Researcher: The target is an Archease domain-containing protein from Anaerolineaceae.

Target sequence: MILSGYEEVEHTADVALRVWGEDFFDLLKQSARGMYALMGIKRKHGQKTEVSFEIDPGSMEMQLVDFLNELLFMIDDKAIYFDNFSLLNSMDVLVVSAIGHKIESYQRSIKAVTFHNLDITETKTGCETTITFDV

Starting minibinder: MEALKREFYELVDSLSVFSKEIEWYENLFAKYERRMQESKDRGGEKAFAIWQRVAEKTLEKAIARIKAQQ

Computed backbone of the complex, before any changes:
Amino acid sequence: MILSGYEEVEHTADVALRVWGEDFFDLLKQSARGMYALMGIKRKHGQKTEVSFEIDPGSMEMQLVDFLNELLFMIDDKAIYFDNFSLLNSMDVLVVSAIGHKIESYQRSIKAVTFHNLDITETKTGCETTITFDV
Amino acid sequence: MEALKREFYELVDSLSVFSKEIEWYENLFAKYERRMQESKDRGGEKAFAIWQRVAEKTLEKAIARIKAQQ
Repeated sequence: MILSGYEEVEHTADVALRVWGEDFFDLLKQSARGMYALMGIKRKHGQKTEVSFEIDPGSMEMQLVDFLNELLFMIDDKAIYFDNFSLLNSMDVLVVSAIGHKIESYQRSIKAVTFHNLDITETKTGCETTITFDV
Repeated sequence: MEALKREFYELVDSLSVFSKEIEWYENLFAKYERRMQESKDRGGEKAFAIWQRVAEKTLEKAIARIKAQQ
């Protein structure tokens, strides 16, 4: 049994991932990993950057959309992607800490993550969703 | 965008009951509007397009949610 992960769902126009995690924080981590995998990101070895940022209060769908678009922004603006995510709630704000890495290249561009067909559902072992990427 | 924004705020203004969900949509849209402006100020065309698309879809979702509750 794989308790968390992601897999590409075949589509004709847009790219989609099925993502599942043991809890919402794990779902966010798997979503990020899956998005980076879809893009085919290749790390440029060298400097690492510790980062922290906040995600405003909201529904799980709102926070997932906001989280992933923040990651996309960092790719476009700074050519940085993240791993080693640590997430926690503090005064209803979701605090994200991570390690940033320089991007050497990626193979597929993603324009945005939106609310299209996004419905995070609880399961017996955690939660899951399908994420549709605007490419 | 301006038509969606007008519709959203008209619907919000017509609500008799305050909702955390609606407040969250307002805050999220405000953030994306701010990100659009920041990107425009820097000449970041790709970043602007990202935040604009997300902002538009956020308004569409918020409007649909308000109408479904009514």

Modeller: All structures and outcomes here are computed, not measured, with each design judged at its predicted interface.

Researcher: What does R53Q do in the binder's third helix?

Modeller: Predicted affinity decreases. R53 packs against target A112 and D134 and forms a salt bridge with D134. Glutamine keeps a hydrogen bond to D134 but loses A112 and the charge pairing, which probably explains the drop. The starting design remains the running best.

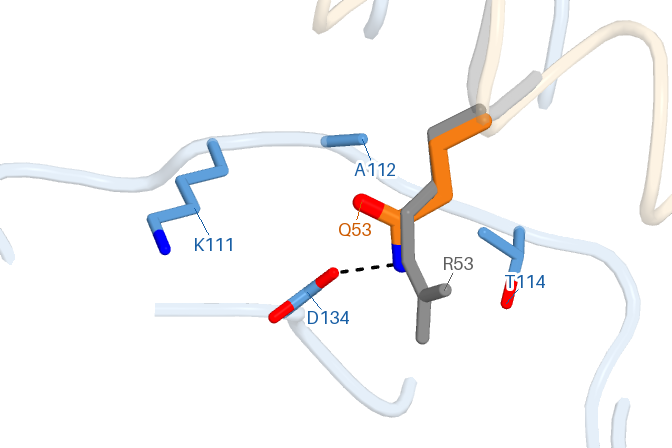
R53Q beside target A112 and D134, with the old side chain gray, the new one orange and target residues blue. The close-ups each come from a single predicted structure, whose polar contacts are dashed; the discussion ignores those that don't recur across predictions.

Researcher: And E33Y in the second helix, with V54L in the third?

Modeller: Predicted affinity increases greatly, making this the running best. Neither residue at binder position 33 holds a steady target contact. V54 rests on target N69, while the longer leucine also reaches A112. That extra packing may outweigh a few contacts lost elsewhere, though neither mutation is tested alone.

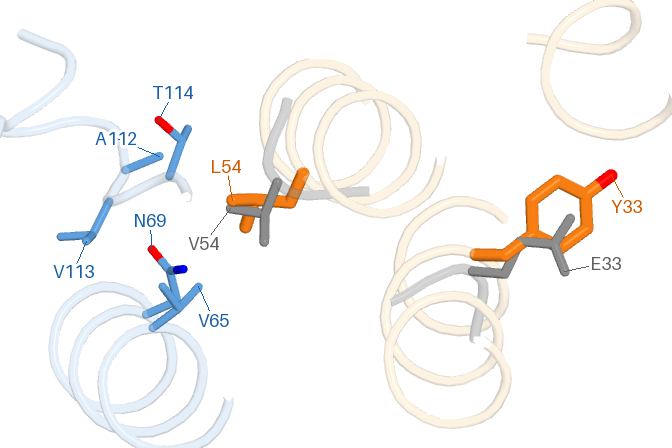
V54L and E33Y, with target N69 and A112.

Researcher: Building on that, what about E21D with K57E?

Modeller: There is a large decrease in predicted affinity. Binder position 21 only grazes target M62 either way. K57 lies against target T114; glutamate keeps that, adds packing on F115 and hydrogen-bonds to its backbone. Those gains don't explain the loss, though reversing a charge near an acidic surface might.

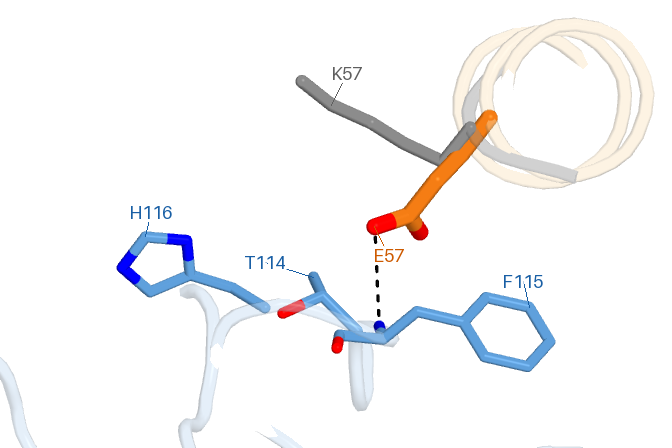
K57E beside target T114, F115 and H116.

Researcher: How does R35N with I50A fare?

Modeller: Predicted affinity falls steeply, and the mutant has no reliable docked position. In the running best, binder R35 forms a salt bridge with target E70, while I50 just brushes K111 and A112. I suspect the arginine, but both change together.

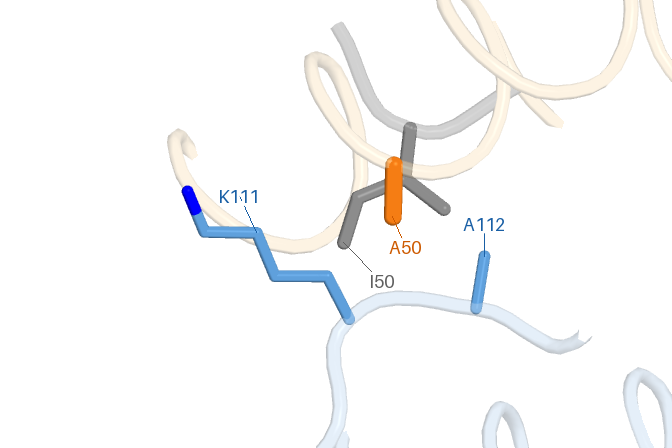
I50A near target K111 and A112.

Researcher: What happens with W24M?

Modeller: It sharply decreases predicted affinity. The binder's tryptophan spreads across target P57, G58, S59 and M62. Methionine keeps these except S59, and a thin, flexible chain probably covers this loop and helix edge less well than a broad ring.

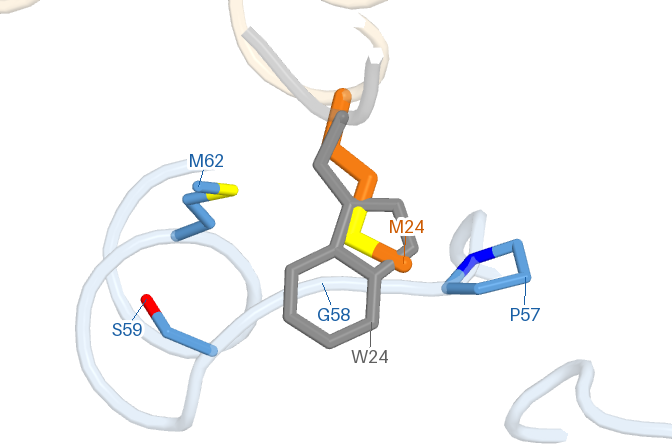
W24M against target P57, G58, S59 and M62.

Researcher: And R35N by itself?

Modeller: Predicted affinity decreases heavily, with no dependable placement of the binder. Asparagine is short and neutral, so it cannot reproduce the salt bridge to target E70. This mutation alone could therefore account for the earlier result with I50A.

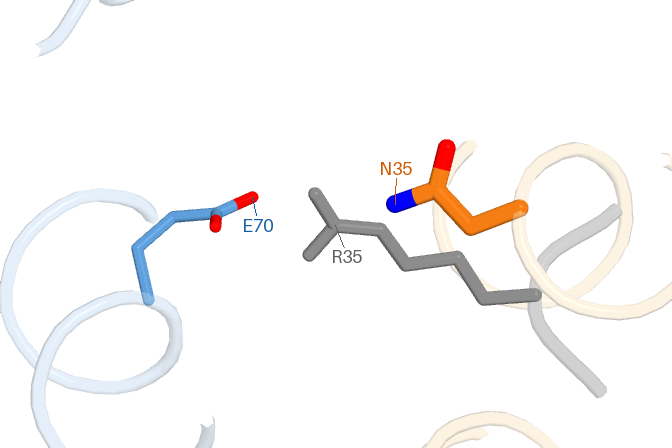
R35N beside target E70.

Researcher: What about two phenylalanines, Y32F and R35F?

Modeller: The decrease in predicted affinity is large, and the binding mode becomes uncertain. Binder Y32 lightly touches target V65, D66 and N69, and phenylalanine removes its hydroxyl. F35 also lacks the charge that pairs with target E70, so the hydroxyl's contribution is unclear.

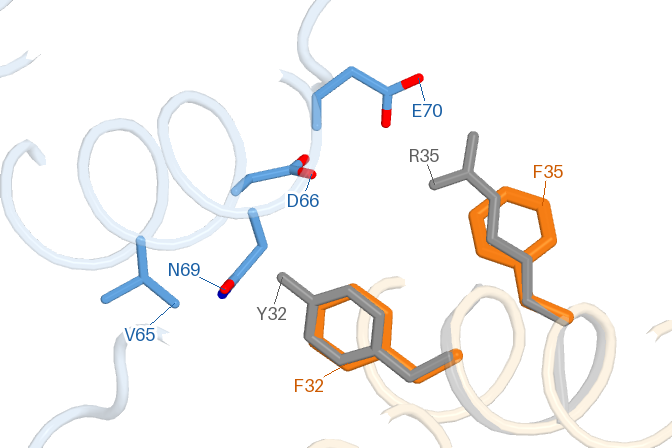
Y32F and R35F laid onto the earlier pose, with target V65, D66, N69 and E70.

Researcher: Suppose we combine E21V and L54I?

Modeller: Predicted affinity drops a long way. Binder position 21 still skims target M62, and I54 meets N69 and A112 as leucine does, so the contacts don't explain it. Both new residues branch near the backbone, which may suit a helix less well.

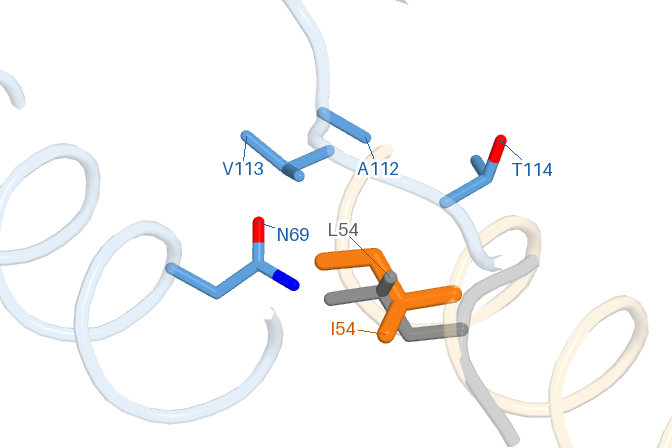
L54I beside target N69 and A112.

Researcher: How about L28Y with R35A?

Modeller: That pair greatly decreases predicted affinity. Binder L28 packs against target D66 and F115. Tyrosine keeps D66 and leaves F115 for M62 and D56, hydrogen-bonding to the D56 backbone. Meanwhile A35 gives up the salt bridge to target E70, and binder L54 loses A112. The tyrosine's own effect can't be separated.

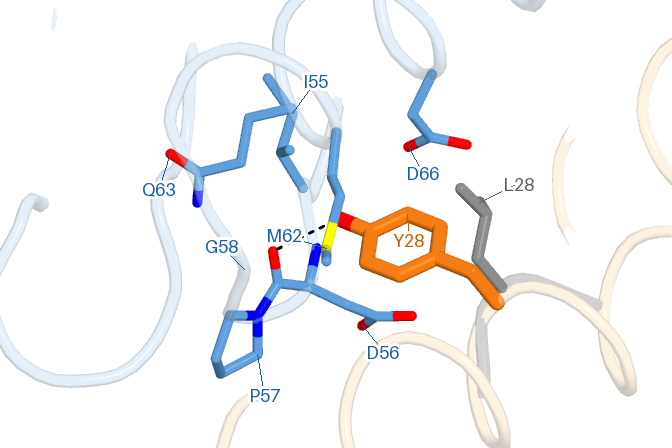
L28Y among target D56, M62 and D66.

Researcher: And R35N paired with T58V?

Modeller: Predicted affinity is much lower, and no trustworthy complex emerges. Binder T58 has only a glancing contact with target F115. Since R35N does this alone, we learn only that valine doesn't make up for it.

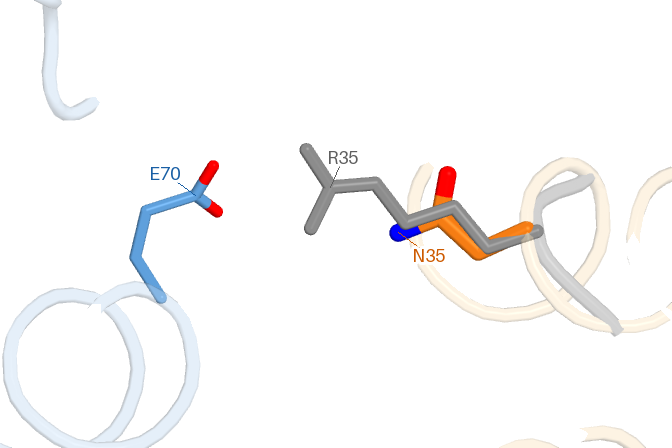
R35N laid onto the earlier pose, beside target E70.

Researcher: What do W24F and L28M do together?

Modeller: They bring a steep decrease in predicted affinity and leave the binder's position unresolved. Binder W24 covers target P57 through S59 and M62, with L28 a helical turn away on D66 and F115. A smaller ring and a more flexible neighbour may loosen this patch, but either could be responsible.

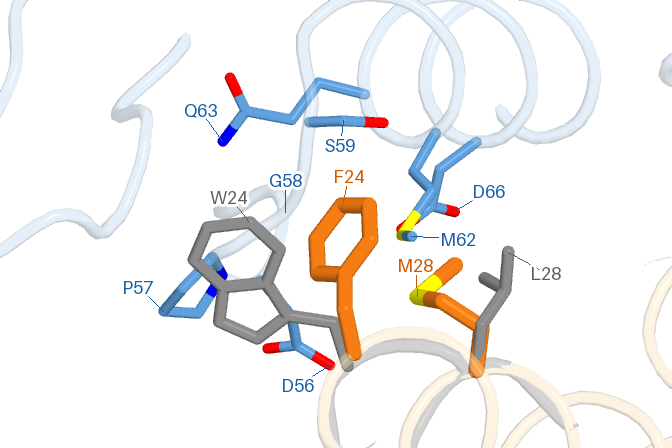
W24F and L28M laid onto the earlier pose, near target P57, S59, M62 and D66.

Researcher: And L28V alone?

Modeller: Predicted affinity decreases sharply. Valine keeps target F115 but loses D66, and the binder shifts. Its W24 trades target P57 and G58 for E61 and F115, its Y25 leaves M62, and its K31 gains a salt bridge to D56. Leucine's length and shape seem to matter for seating the helix.

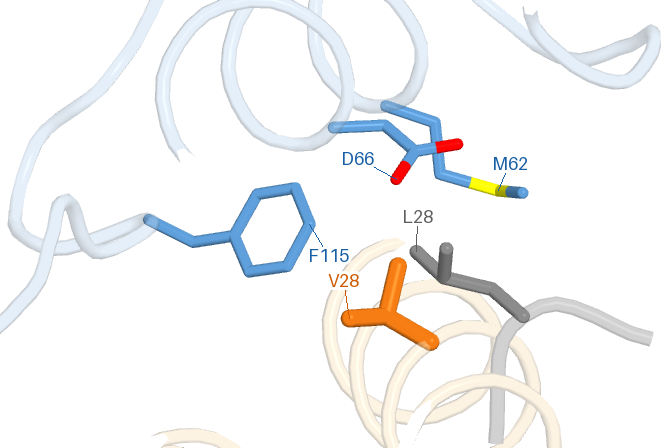
L28V with target M62, D66 and F115.

Researcher: What about K31L with Y32F?

Modeller: A large decrease in predicted affinity follows, without a credible docking. Binder K31 forms salt bridges with target D66 and E70, which leucine cannot make. Stripping that charge and the neighbouring hydroxyl plausibly leaves too greasy a face against these acids.

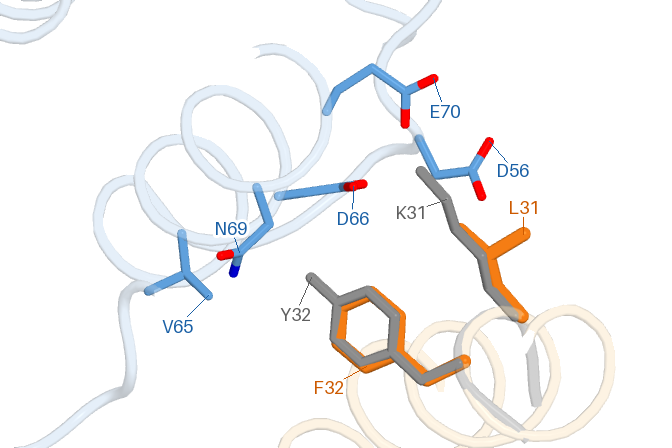
K31L and Y32F laid onto the earlier pose, near target D66, N69 and E70.

Researcher: How does I50G with K61H turn out?

Modeller: Predicted affinity increases, and both mutations join the running best. Binder position 61 moves from target F115 to T114 and D134, where histidine makes a hydrogen bond. Position 50 swaps faint contact with target K111 and A112 for faint contact with F73 and D76.

The binder also shifts. Its E21 reaches target F115, its Y25 leaves M62, and its W24 exchanges P57 and G58 for E61 and a hydrogen bond to S59. The new seating may help, but neither mutation can be credited alone.

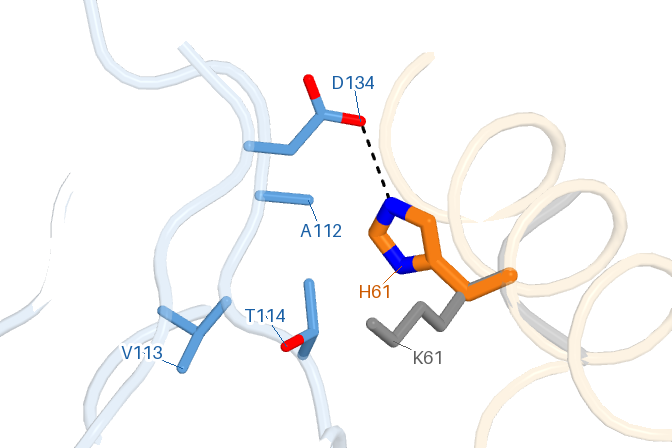
K61H near target T114 and D134, with the old binder laid onto the new pose.

Researcher: From there, what about E21M and Y25R?

Modeller: Predicted affinity decreases greatly, and the arrangement is no longer reliable. In the running best, binder E21 and Y25 both lean on target F115, and Y25 hydrogen-bonds to its backbone. Replacing both probably disrupts the hold on that loop.

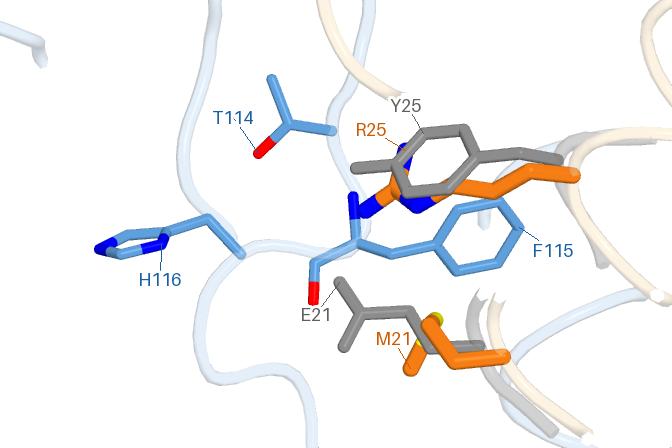
Y25R and E21M laid onto the earlier pose, with target T114, F115 and H116.

Researcher: And E21D with H61R?

Modeller: This mutant shows a steep fall in predicted affinity, with no convincing fit. Aspartate may be too short to reach target F115, and arginine may not match histidine's compact fit against T114 and D134, despite its complementary charge. Either could be the cause.

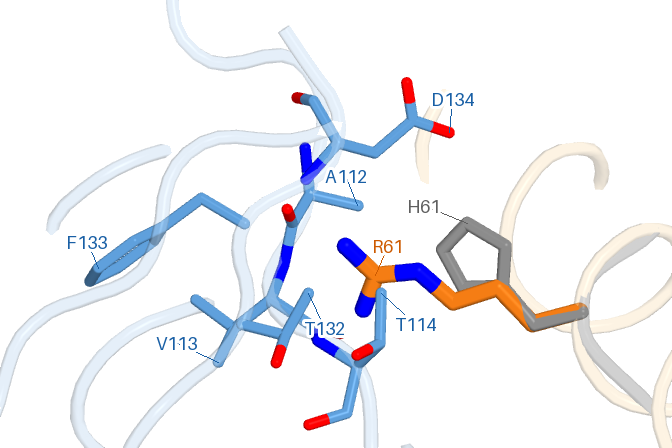
H61R laid onto the earlier pose, beside target T114 and D134.

Researcher: What does N27I do in the second helix?

Modeller: It increases predicted affinity and is carried forward. Asparagine hardly meets target M62, whereas isoleucine packs against it, a natural nonpolar pairing. That apparently outweighs binder W24 losing its hydrogen bond to target S59 and binder L28 losing contact with M62.

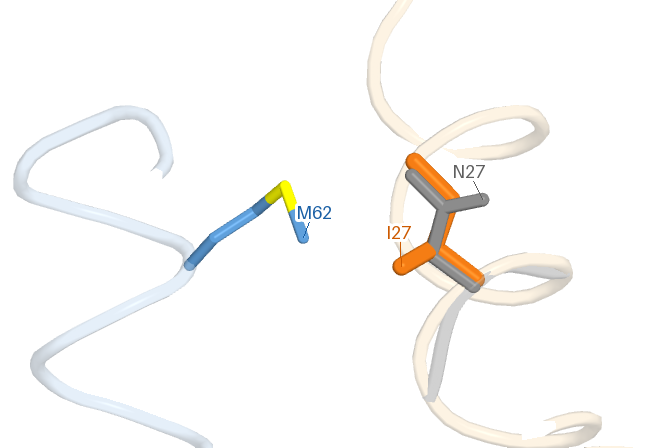
N27I beside target M62.

Researcher: And G50V with K57R?

Modeller: Predicted affinity is essentially unchanged, so the running best stays. Valine firms up contact with target F73 and D76. Arginine keeps lysine's packing on target K111 and A112 and its salt bridge to D134, though it no longer packs against D134. The effects may be small or may cancel.

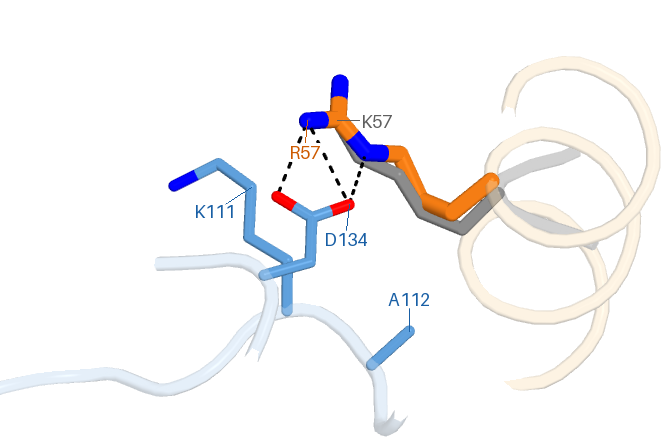
K57R with target K111, A112 and D134.

Researcher: Which design is best overall?

Modeller: The one carrying N27I, E33Y, I50G, V54L and K61H. Its predicted affinity is far above the starting design's, and its interface is modelled confidently.

Final sequence: MEALKREFYELVDSLSVFSKEIEWYEILFAKYYRRMQESKDRGGEKAFAGWQRLAEKTLEHAIARIKAQQ

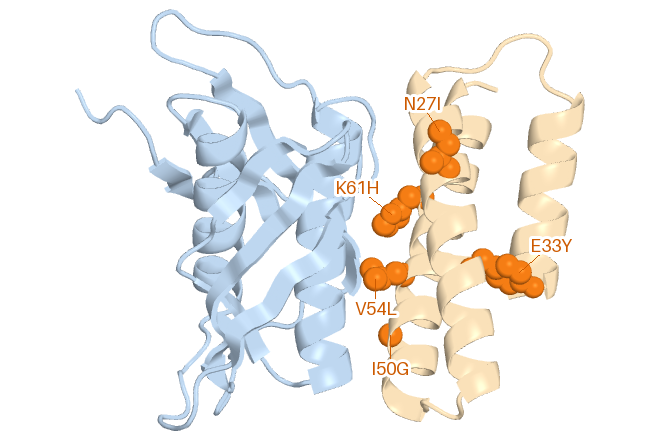
The final complex, with the target pale blue, the binder pale orange and side chains that differ from the start as orange spheres.

Researcher: So what does this target want from a binder?

Modeller: The predictions favor nonpolar packing around target M62 and F115: a broad tryptophan at binder position 24, isoleucine at 27 and leucine at 28, with Y25 also bonding to the F115 backbone. Binder L54 spans target N69 and A112, while A47 and W51 rest on F73.

They also favor positive or hydrogen-bonding partners for the target's acids. Binder R35 pairs with E70, K31 with D56 and D66, and K57 and H61 with D134, while Y32 bonds to D66 and N69.

The clearest things to avoid are replacing binder R35, shrinking W24 or L28, and, in the starting pose, neutralizing R53. Paired mutations also caution against removing the charge at 31 or reversing it at 57.